Scientist: The target is bacterial large ribosomal subunit protein bL21: MFAVIKTGGKQYSVTAGDTITVMALEGAAGDKITFDEVLFVGAEGSAKIGAPLVAGASVTGEIAEQARSPKTLSFKKRRRQNSKRKRGHRQDLTIVRITGIEAGA

The starting binder is a nanobody, numbered sequentially along its chain: EVQLVESGGGLVQPGGSLTLSCAASGSTDINIIDAWYRQAPGKKRELVAGINKKGYTDYMDSVKGRFTISRDNAKNSVYLQMNSLRAEDTAVYYCTAYYNNRYTKEVDAYWGQGTLVTVSS

Predicted structure:
């Protein structure tokens, strides 16, 4: 019923119908994606714990949106007025709707 | 900042028993999985046993029937009962714990520093 996946160097606990925000993935809204790095799967009456990955397990999703993180202010000593090229440090993010979990063998 | 402290390792004769303990401290997030891994010198680290918060367990084949993982939620501790020990069980044993962030769906993994188990006559 639930899984922990690894993507973009981070881990997420998911169930079908969840929406998660992950480090940027390639694709457009509506594209289907598969997460094949599954660390564990929890189902009724069972546990599968990866060593480090659960063999044969995968999690499917659909890209809902490509977005950017909130701006983080990053100032050092600045020349007055010549900050026109300063942009907030934002990370590209992908919002994914989880559609299914395939438990491994 | 979760800290995991293993204990219970030592020297034991083949056929003997040991109980490993792992105490967790320092987190307000939700613990979802605990596991024991081991690494023998010159070998890859391997999963030994794991337990989820509902108490369901998973074991590597070579330890089934000999090892039992359990958890005491009141003490925030996980245990590995090791019976019928063999020379091949000699390794450094590491506990791990996975915590779900209460505000996001991110999961953090934490590792102890390890406890040595030596099975030798």
């Amino acid at each position: 019923m639930f899984a922990v996946i690894k993507t973009g160097g981070k881990q997420y606990s998911v169930t079908a119908g969840d929406t998660i925000t992950v480090m940027a993935l390639e694709g457009a809204a509506g594209d289907k994606i598969t997460f094949d790095e599954v660390l564990f799967v929890g189902a009724e009456g069972s546990a599968k714990i990866g060593a480090p990955l659960v063999a044969g397990a995968s999690v499917t999703g659909e890209i809902a949106e490509q977005a950017r993180s909130p701006k983080t202010l990053s100032f050092k000593k600045r020349r007055r007025q010549n900050s026109k090229r300063k942009r907030g440090h934002r990370q590209d993010l992908t919002i994914v709707r989880i559609t299914g979990i395939e438990a491994g063998a | 900042e979760v800290q995991l402290v293993e204990s219970g390792g030592g020297l034991v004769q083949p056929g003997g028993s040991l109980t490993l303990s792992c105490a967790a401290s320092g987190s307000t997030d939700i613990n979802i999985i605990d596991a024991w891994y081991r690494q023998a010198p010159g070998k890859k680290r391997e999963l030994v046993a794991g337990i989820n918060k509902k108490g369901y367990t998973d074991y590597m084949d070579s330890v089934k029937g000999r090892f039992t993982i359990s958890r005491d939620n009141a003490k925030n501790s996980v245990y590995l009962q090791m019976n019928s020990l063999r020379a091949e069980d000699t390794a450094v044993y590491y506990c791990t714990a996975y915590y779900n962030n209460r505000y996001t769906k991110e999961v953090d993994a934490y590792w102890g520093q390890g406890t040595l188990v030596t099975v030798s006559s």

Colleague: All the structures and outcomes here are computed rather than measured.

Scientist: Does swapping the binder's Ile32 to Thr, Ile33 to Asp and Asp58 to Glu improve predicted binding, or is it a liability?

Colleague: It's a large predicted liability. In the parent, both isoleucines rest against target Phe40, Ile33 also touches target Ile49, and Asp58 hydrogen-bonds to that residue's backbone. The mutant has no reliable pose. Polar groups may suit this greasy patch poorly, but no single swap can be blamed.

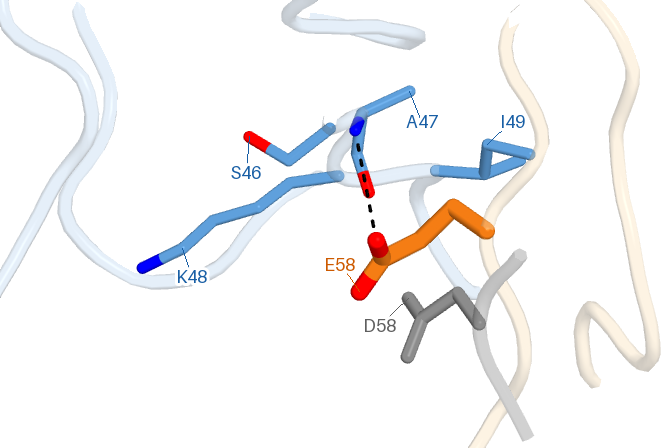
Binder Asp58 to Glu beside target Ser46 through Ile49, with the old side chain gray, the new one orange and target residues blue. Only one of the repeated predictions is pictured each time, with dashes for its possible hydrogen bonds; the text goes by what most predictions agree on, which may be fewer bonds.

Scientist: Should binder Lys105 to Thr with Asp108 to Tyr be avoided?

Colleague: Yes, predicted binding drops sharply. Lys105 pairs its backbone with target Ser13, lies against target Ile20 and forms a salt bridge with target Asp18, while Asp108 only grazes target Gln11. The mutant can't be placed with confidence, so its contacts are unknown.

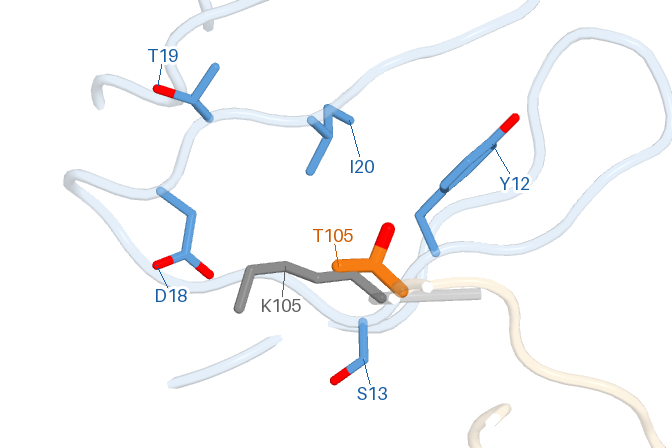
Binder Lys105 to Thr near target Ser13, Asp18 and Ile20.

Scientist: Is modelled binding lower or higher after binder Tyr98 to Ile?

Colleague: Much lower, by the prediction. This CDR3 tyrosine leans on target Phe40, and with isoleucine no dependable pose emerges. A shorter side chain that branches next to the backbone may fit this spot badly.

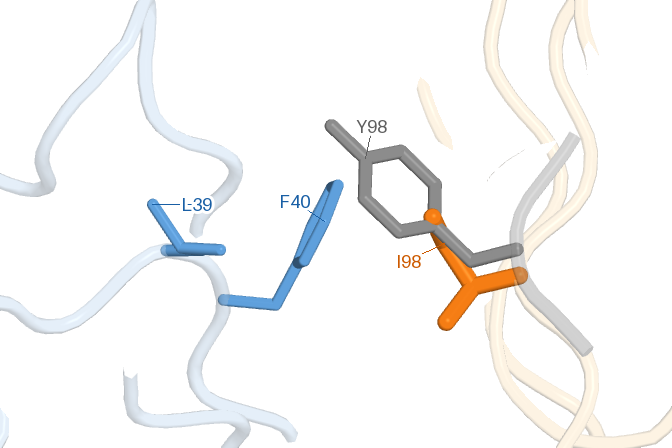
Binder Tyr98 to Ile beside target Leu39 and Phe40.

Scientist: Is the effect of binder Gly50 to Gln, Ile51 to Phe and Val107 to Ile on computed affinity positive, negative or null?

Colleague: Strongly negative in the model. Gly50 and Ile51 just brush target Ile49. Val107 nestles among target Val4, Gln11, Tyr12 and Ser13, with a backbone hydrogen bond to Gln11. Every swap adds bulk, so crowding is plausible, though the mutant's placement is too uncertain to show it.

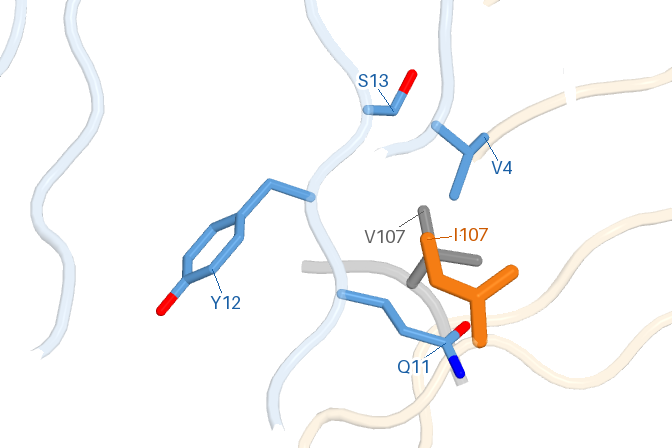
Binder Val107 to Ile among target Val4, Gln11, Tyr12 and Ser13.

Scientist: Briefly: binder Ile33 to Val, Asp58 to Glu and Val107 to Met, and binding?

Colleague: They're predicted to impair it severely, leaving no trustworthy pose. The swaps reach both the contacts around target Phe40 and Ile49 and those along the target's Gln11 strand. Methionine may be too long for valine's niche, but its effect isn't isolated.

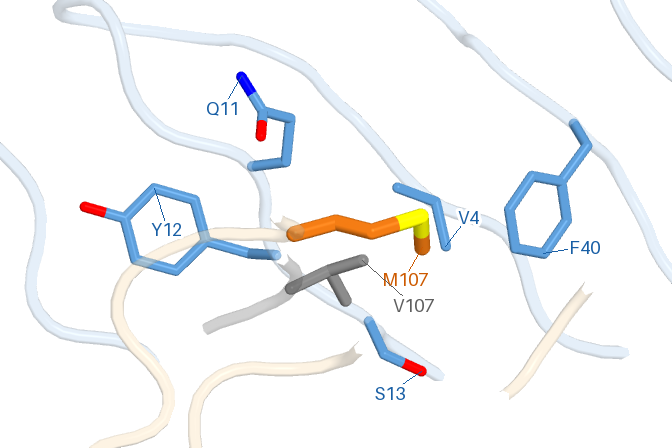
Binder Val107 to Met, overlaid on the parent's pose, with target Val4, Gln11 through Ser13 and Phe40.

Scientist: Explain whether the binder's Asn100 to Val mutant gains or loses affinity compared with the parent.

Colleague: It gains predicted affinity and becomes the parent. Both asparagine and valine only skim target Ser13, and binder Lys105 loses its salt bridge to target Asp18, so the contacts don't explain the gain.

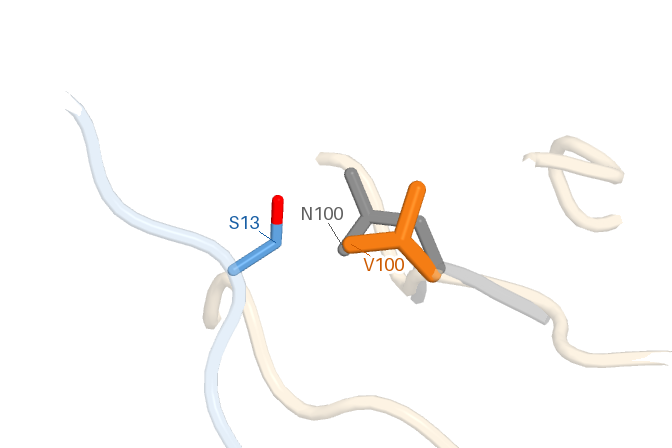
Binder Asn100 to Val next to target Ser13.

Scientist: Do binder Tyr56 to Leu, Asp58 to Thr and Tyr98 to Ser improve binding, or are they a liability?

Colleague: They're expected to be a serious liability. In the parent, Tyr56 covers target Gly45 and Ser46, Asp58 holds the backbone of target Ile49, and Tyr98 meets target Phe40. Removing two rings probably costs contact surface, but there's no convincing pose to check that against.

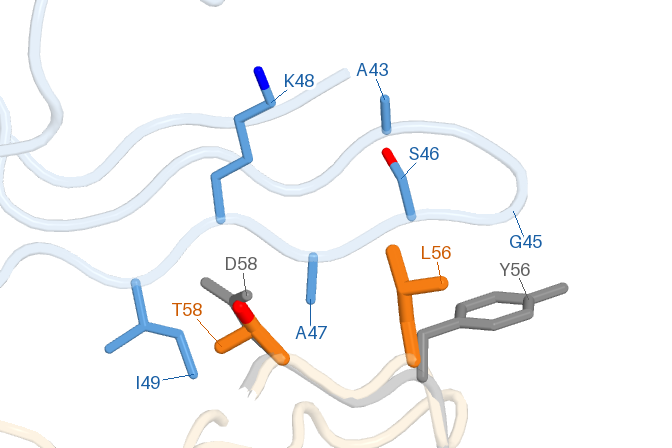
Binder Asp58 to Thr and Tyr56 to Leu, overlaid on the parent's pose, with target Ala43 and Gly45 through Ile49.

Scientist: Should binder Ile33 to Val with Lys53 to Tyr be avoided?

Colleague: No, the pair greatly boosts predicted binding, and both swaps carry forward. Valine keeps isoleucine's contact with target Phe40. Lys53 has no lasting partner, whereas Tyr53 settles against target Phe2. That aromatic contact is a likely contributor, although neither swap appears alone.

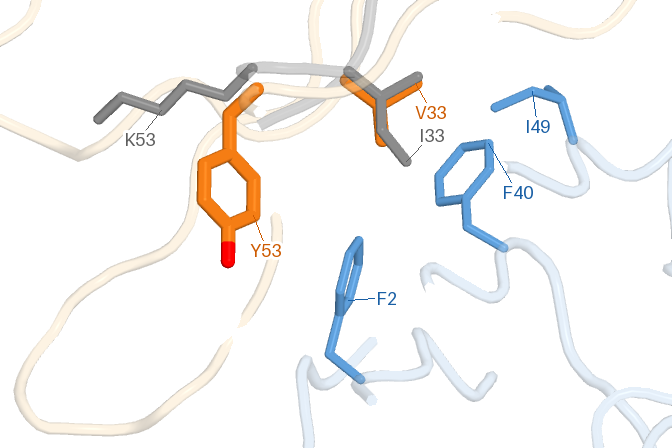
Binder Ile33 to Val and Lys53 to Tyr with target Phe2, Phe40 and Ile49.

Scientist: Is binding lower or higher after binder Thr104 to Trp, Glu106 to Gln and Val107 to Leu?

Colleague: It's computed to be far lower, with no reliable pose. Thr104 hardly reaches target Tyr12, but Glu106 rests on it and forms a salt bridge with target Lys10. Glutamine lacks the charge for that bridge, and leucine may overfill Val107's niche. Any of the three could contribute.

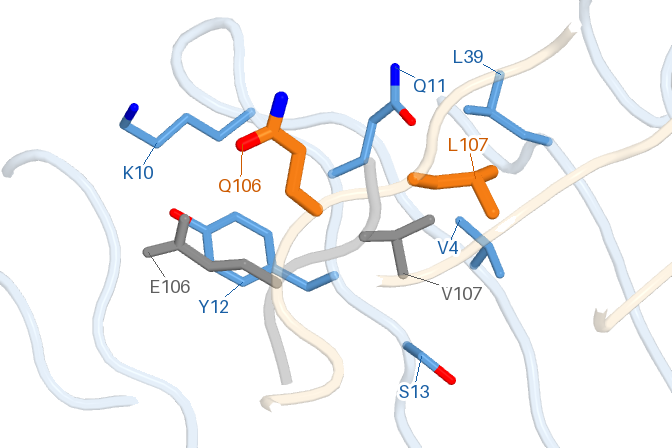
Binder Val107 to Leu and Glu106 to Gln near target Val4 and Lys10 through Ser13.

Scientist: Is the effect of binder Asn52 to Asp with Lys105 to Gly on affinity positive, negative or null?

Colleague: The predicted effect is negative. Asn52 makes only glancing contacts, while Asp52 presses on target Phe40 and Ala47, and binder Val33 reaches target Ile49. However, binder Tyr98 leaves target Phe40. Gly105 keeps the backbone bond to target Ser13 but, lacking a side chain, loses target Ile20. Those losses may outweigh the gains.

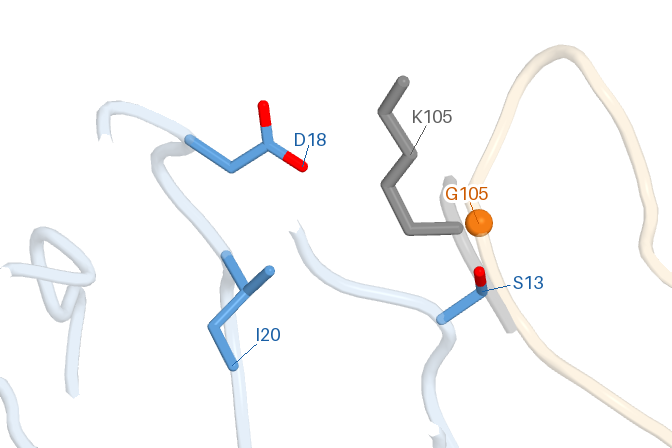
Binder Lys105 to Gly with target Ser13, Asp18 and Ile20.

Scientist: Briefly: binder Ala109 to Thr and binding?

Colleague: It impairs modelled binding. Alanine has no stable target contact, while threonine hydrogen-bonds to target Gln11. Elsewhere, binder Val33 picks up target Ile49, and target Ala47 passes from binder Tyr56 to binder Asp58. None of that clearly explains the drop, but a new hydrogen bond needn't help, since both partners must give up bonds to water.

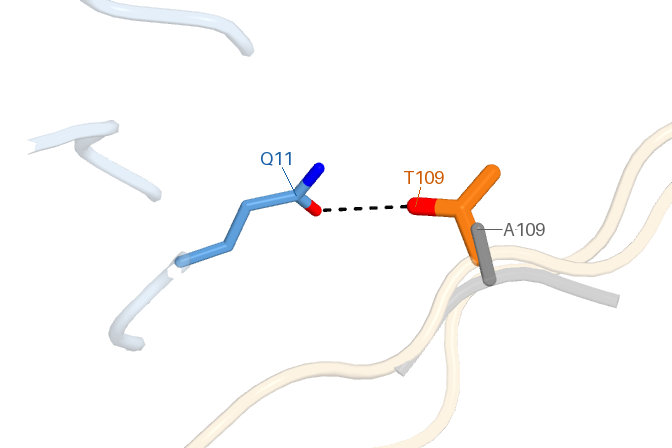
Binder Ala109 to Thr beside target Gln11.

Scientist: Does the binder's Tyr103 to Arg mutant gain or lose affinity against the parent?

Colleague: Neither; predicted affinity is about the same, and the parent keeps tyrosine. Neither side chain engages the target consistently, which probably explains why such different chemistry is tolerated.

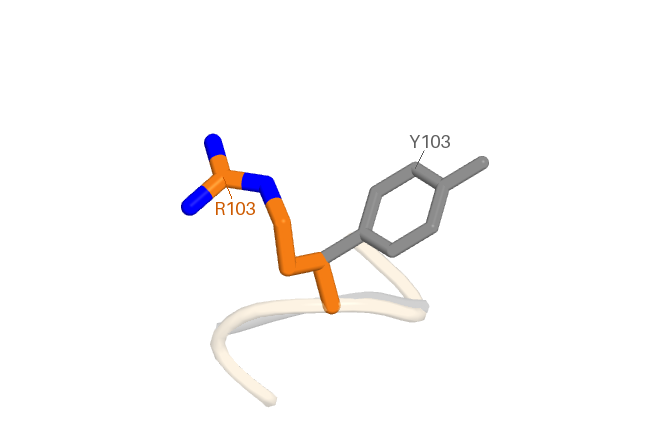
Binder Tyr103 to Arg, with no target residue close enough to draw.

Scientist: Does binder Gly50 to Leu with Tyr56 to Ala improve binding, or is it a liability?

Colleague: It's a major predicted liability. Leu50 sits against target Ile49, which glycine scarcely reaches, but binder Leu47 loses target Ala51. Ala56 retains target Gly45 and Ser46 and gives up tyrosine's contact with target Ala47. The missing ring, the leucine's bulk or both may be responsible.

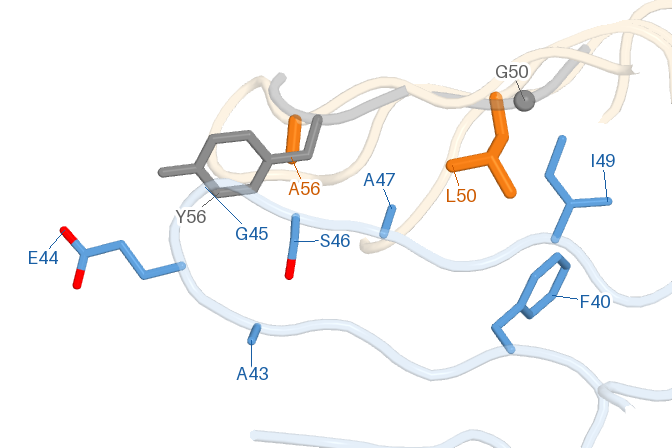
Binder Tyr56 to Ala and Gly50 to Leu near target Phe40, Ala43 through Ala47 and Ile49.

Scientist: Should binder Lys105 to His be avoided?

Colleague: Not necessarily; it's predicted to be neutral, so lysine stays. Histidine preserves the backbone pairing with target Ser13 and the contact with target Ile20, adds a hydrogen bond to Ser13's backbone and touches target Asp18. Target Ala47 again shifts from binder Tyr56 to binder Asp58. Either side chain seems able to cover Ile20.

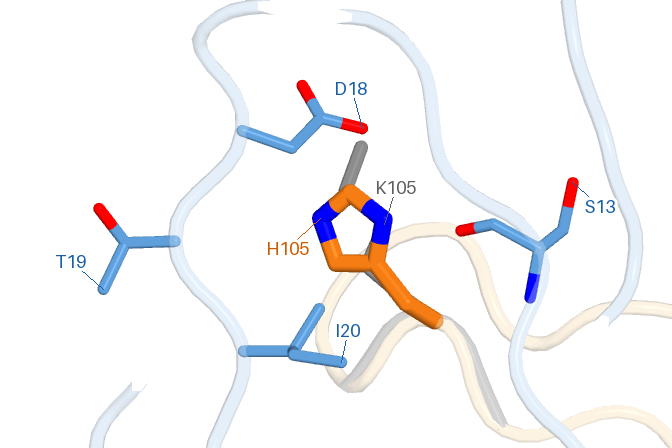
Binder Lys105 to His with target Ser13 and Asp18 through Ile20.

Scientist: Is binding lower or higher after binder Tyr56 to Leu and Val107 to Asp?

Colleague: Predicted binding is far lower, and the nanobody sits differently. Position 56 leaves target Gly45 through Ala47 and merely grazes target Phe2 and Thr15. Asp107 keeps none of valine's contacts, including the backbone bond to target Gln11. Burying a charge in valine's niche is probably costly, though the lost tyrosine may matter too.

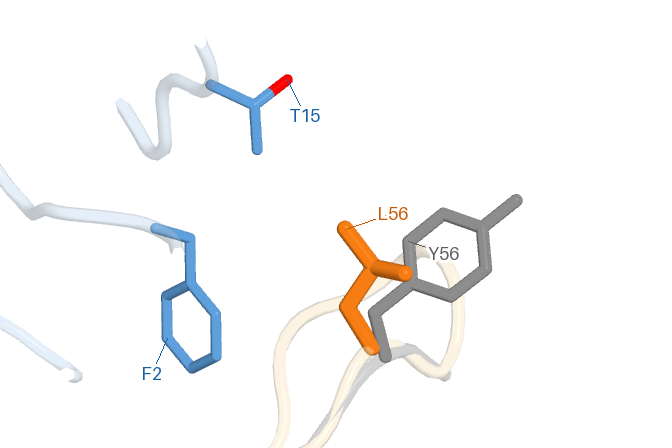
Binder Tyr56 to Leu near target Phe2 and Thr15, with the parent overlaid on the mutant's pose.

Scientist: Is the effect of binder Gly50 to Pro, Asn52 to Asp and Tyr98 to Met on affinity positive, negative or null?

Colleague: The computed effect is positive, and all three are kept. Faint contacts become firm ones: Pro50 lies against target Ala47 and Ile49, and Asp52 against target Phe2 and Phe40. Met98 gives up tyrosine's contact with Phe40 and only brushes target Val4.

Elsewhere in the binder, Val33 gains target Phe2, Tyr56 trades target Ala47 for Ala43, Leu47 loses target Ala51, and Asp58 loses its hydrogen bond to target Ile49. Closer CDR2 packing may more than repay the losses, but no swap earns the credit alone, and Asp52 also appears in a mutant that fares worse.

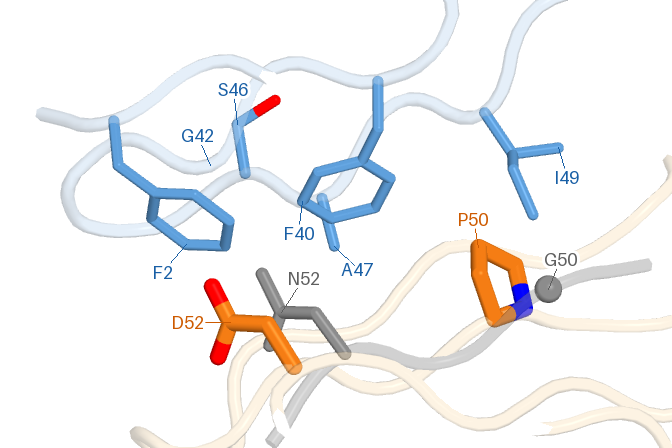
Binder Asn52 to Asp and Gly50 to Pro with target Phe2, Phe40, Ala47 and Ile49.

Scientist: Which design ranks best overall?

Colleague: That last mutant, which is predicted to bind far better than the start. It carries Ile33 to Val, Gly50 to Pro, Asn52 to Asp, Lys53 to Tyr, Tyr98 to Met and Asn100 to Val: EVQLVESGGGLVQPGGSLTLSCAASGSTDINIVDAWYRQAPGKKRELVAPIDYKGYTDYMDSVKGRFTISRDNAKNSVYLQMNSLRAEDTAVYYCTAMYVNRYTKEVDAYWGQGTLVTVSS

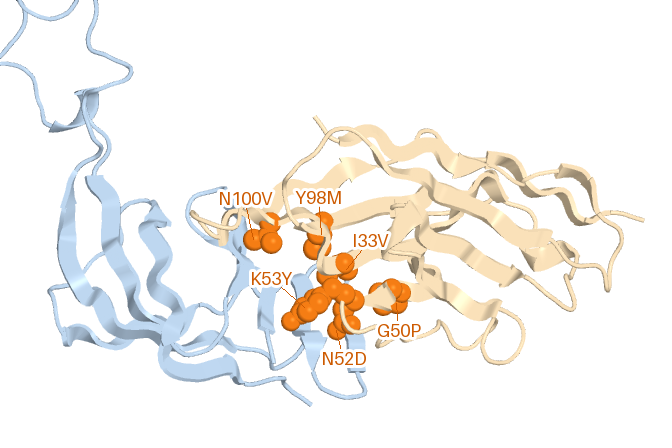
The final complex, with the target pale blue, the binder pale orange and side chains that differ from the start as orange spheres.

Scientist: What does this target want from a binder?

Colleague: The predictions favor two areas of contact. In one, CDR3 runs along a target strand, with binder positions 105 and 107 pairing backbones with target Ser13 and Gln11. The favored arrangement has a compact valine at 107, a glutamate at 106 facing target Lys10, lysine or histidine at 105 covering target Ile20, and valine at 100 beside target Ser13.

In the other, they favor close packing over target Phe2, Phe40 and Ile49. The binder supplies modest nonpolar side chains at Val33, Leu47 and Pro50, a short one at Asp52 and an aromatic ring at Tyr53. Alongside, binder Tyr56 covers target Ala43 through Gly45, and binder Asp58 forms a salt bridge with target Lys48.

They disfavor isoleucine at binder position 98 and threonine at 109. Every mutant replacing binder Tyr56, Asp58 or Val107 also fares far worse, though always alongside other swaps, so the cautious choice is to keep all three.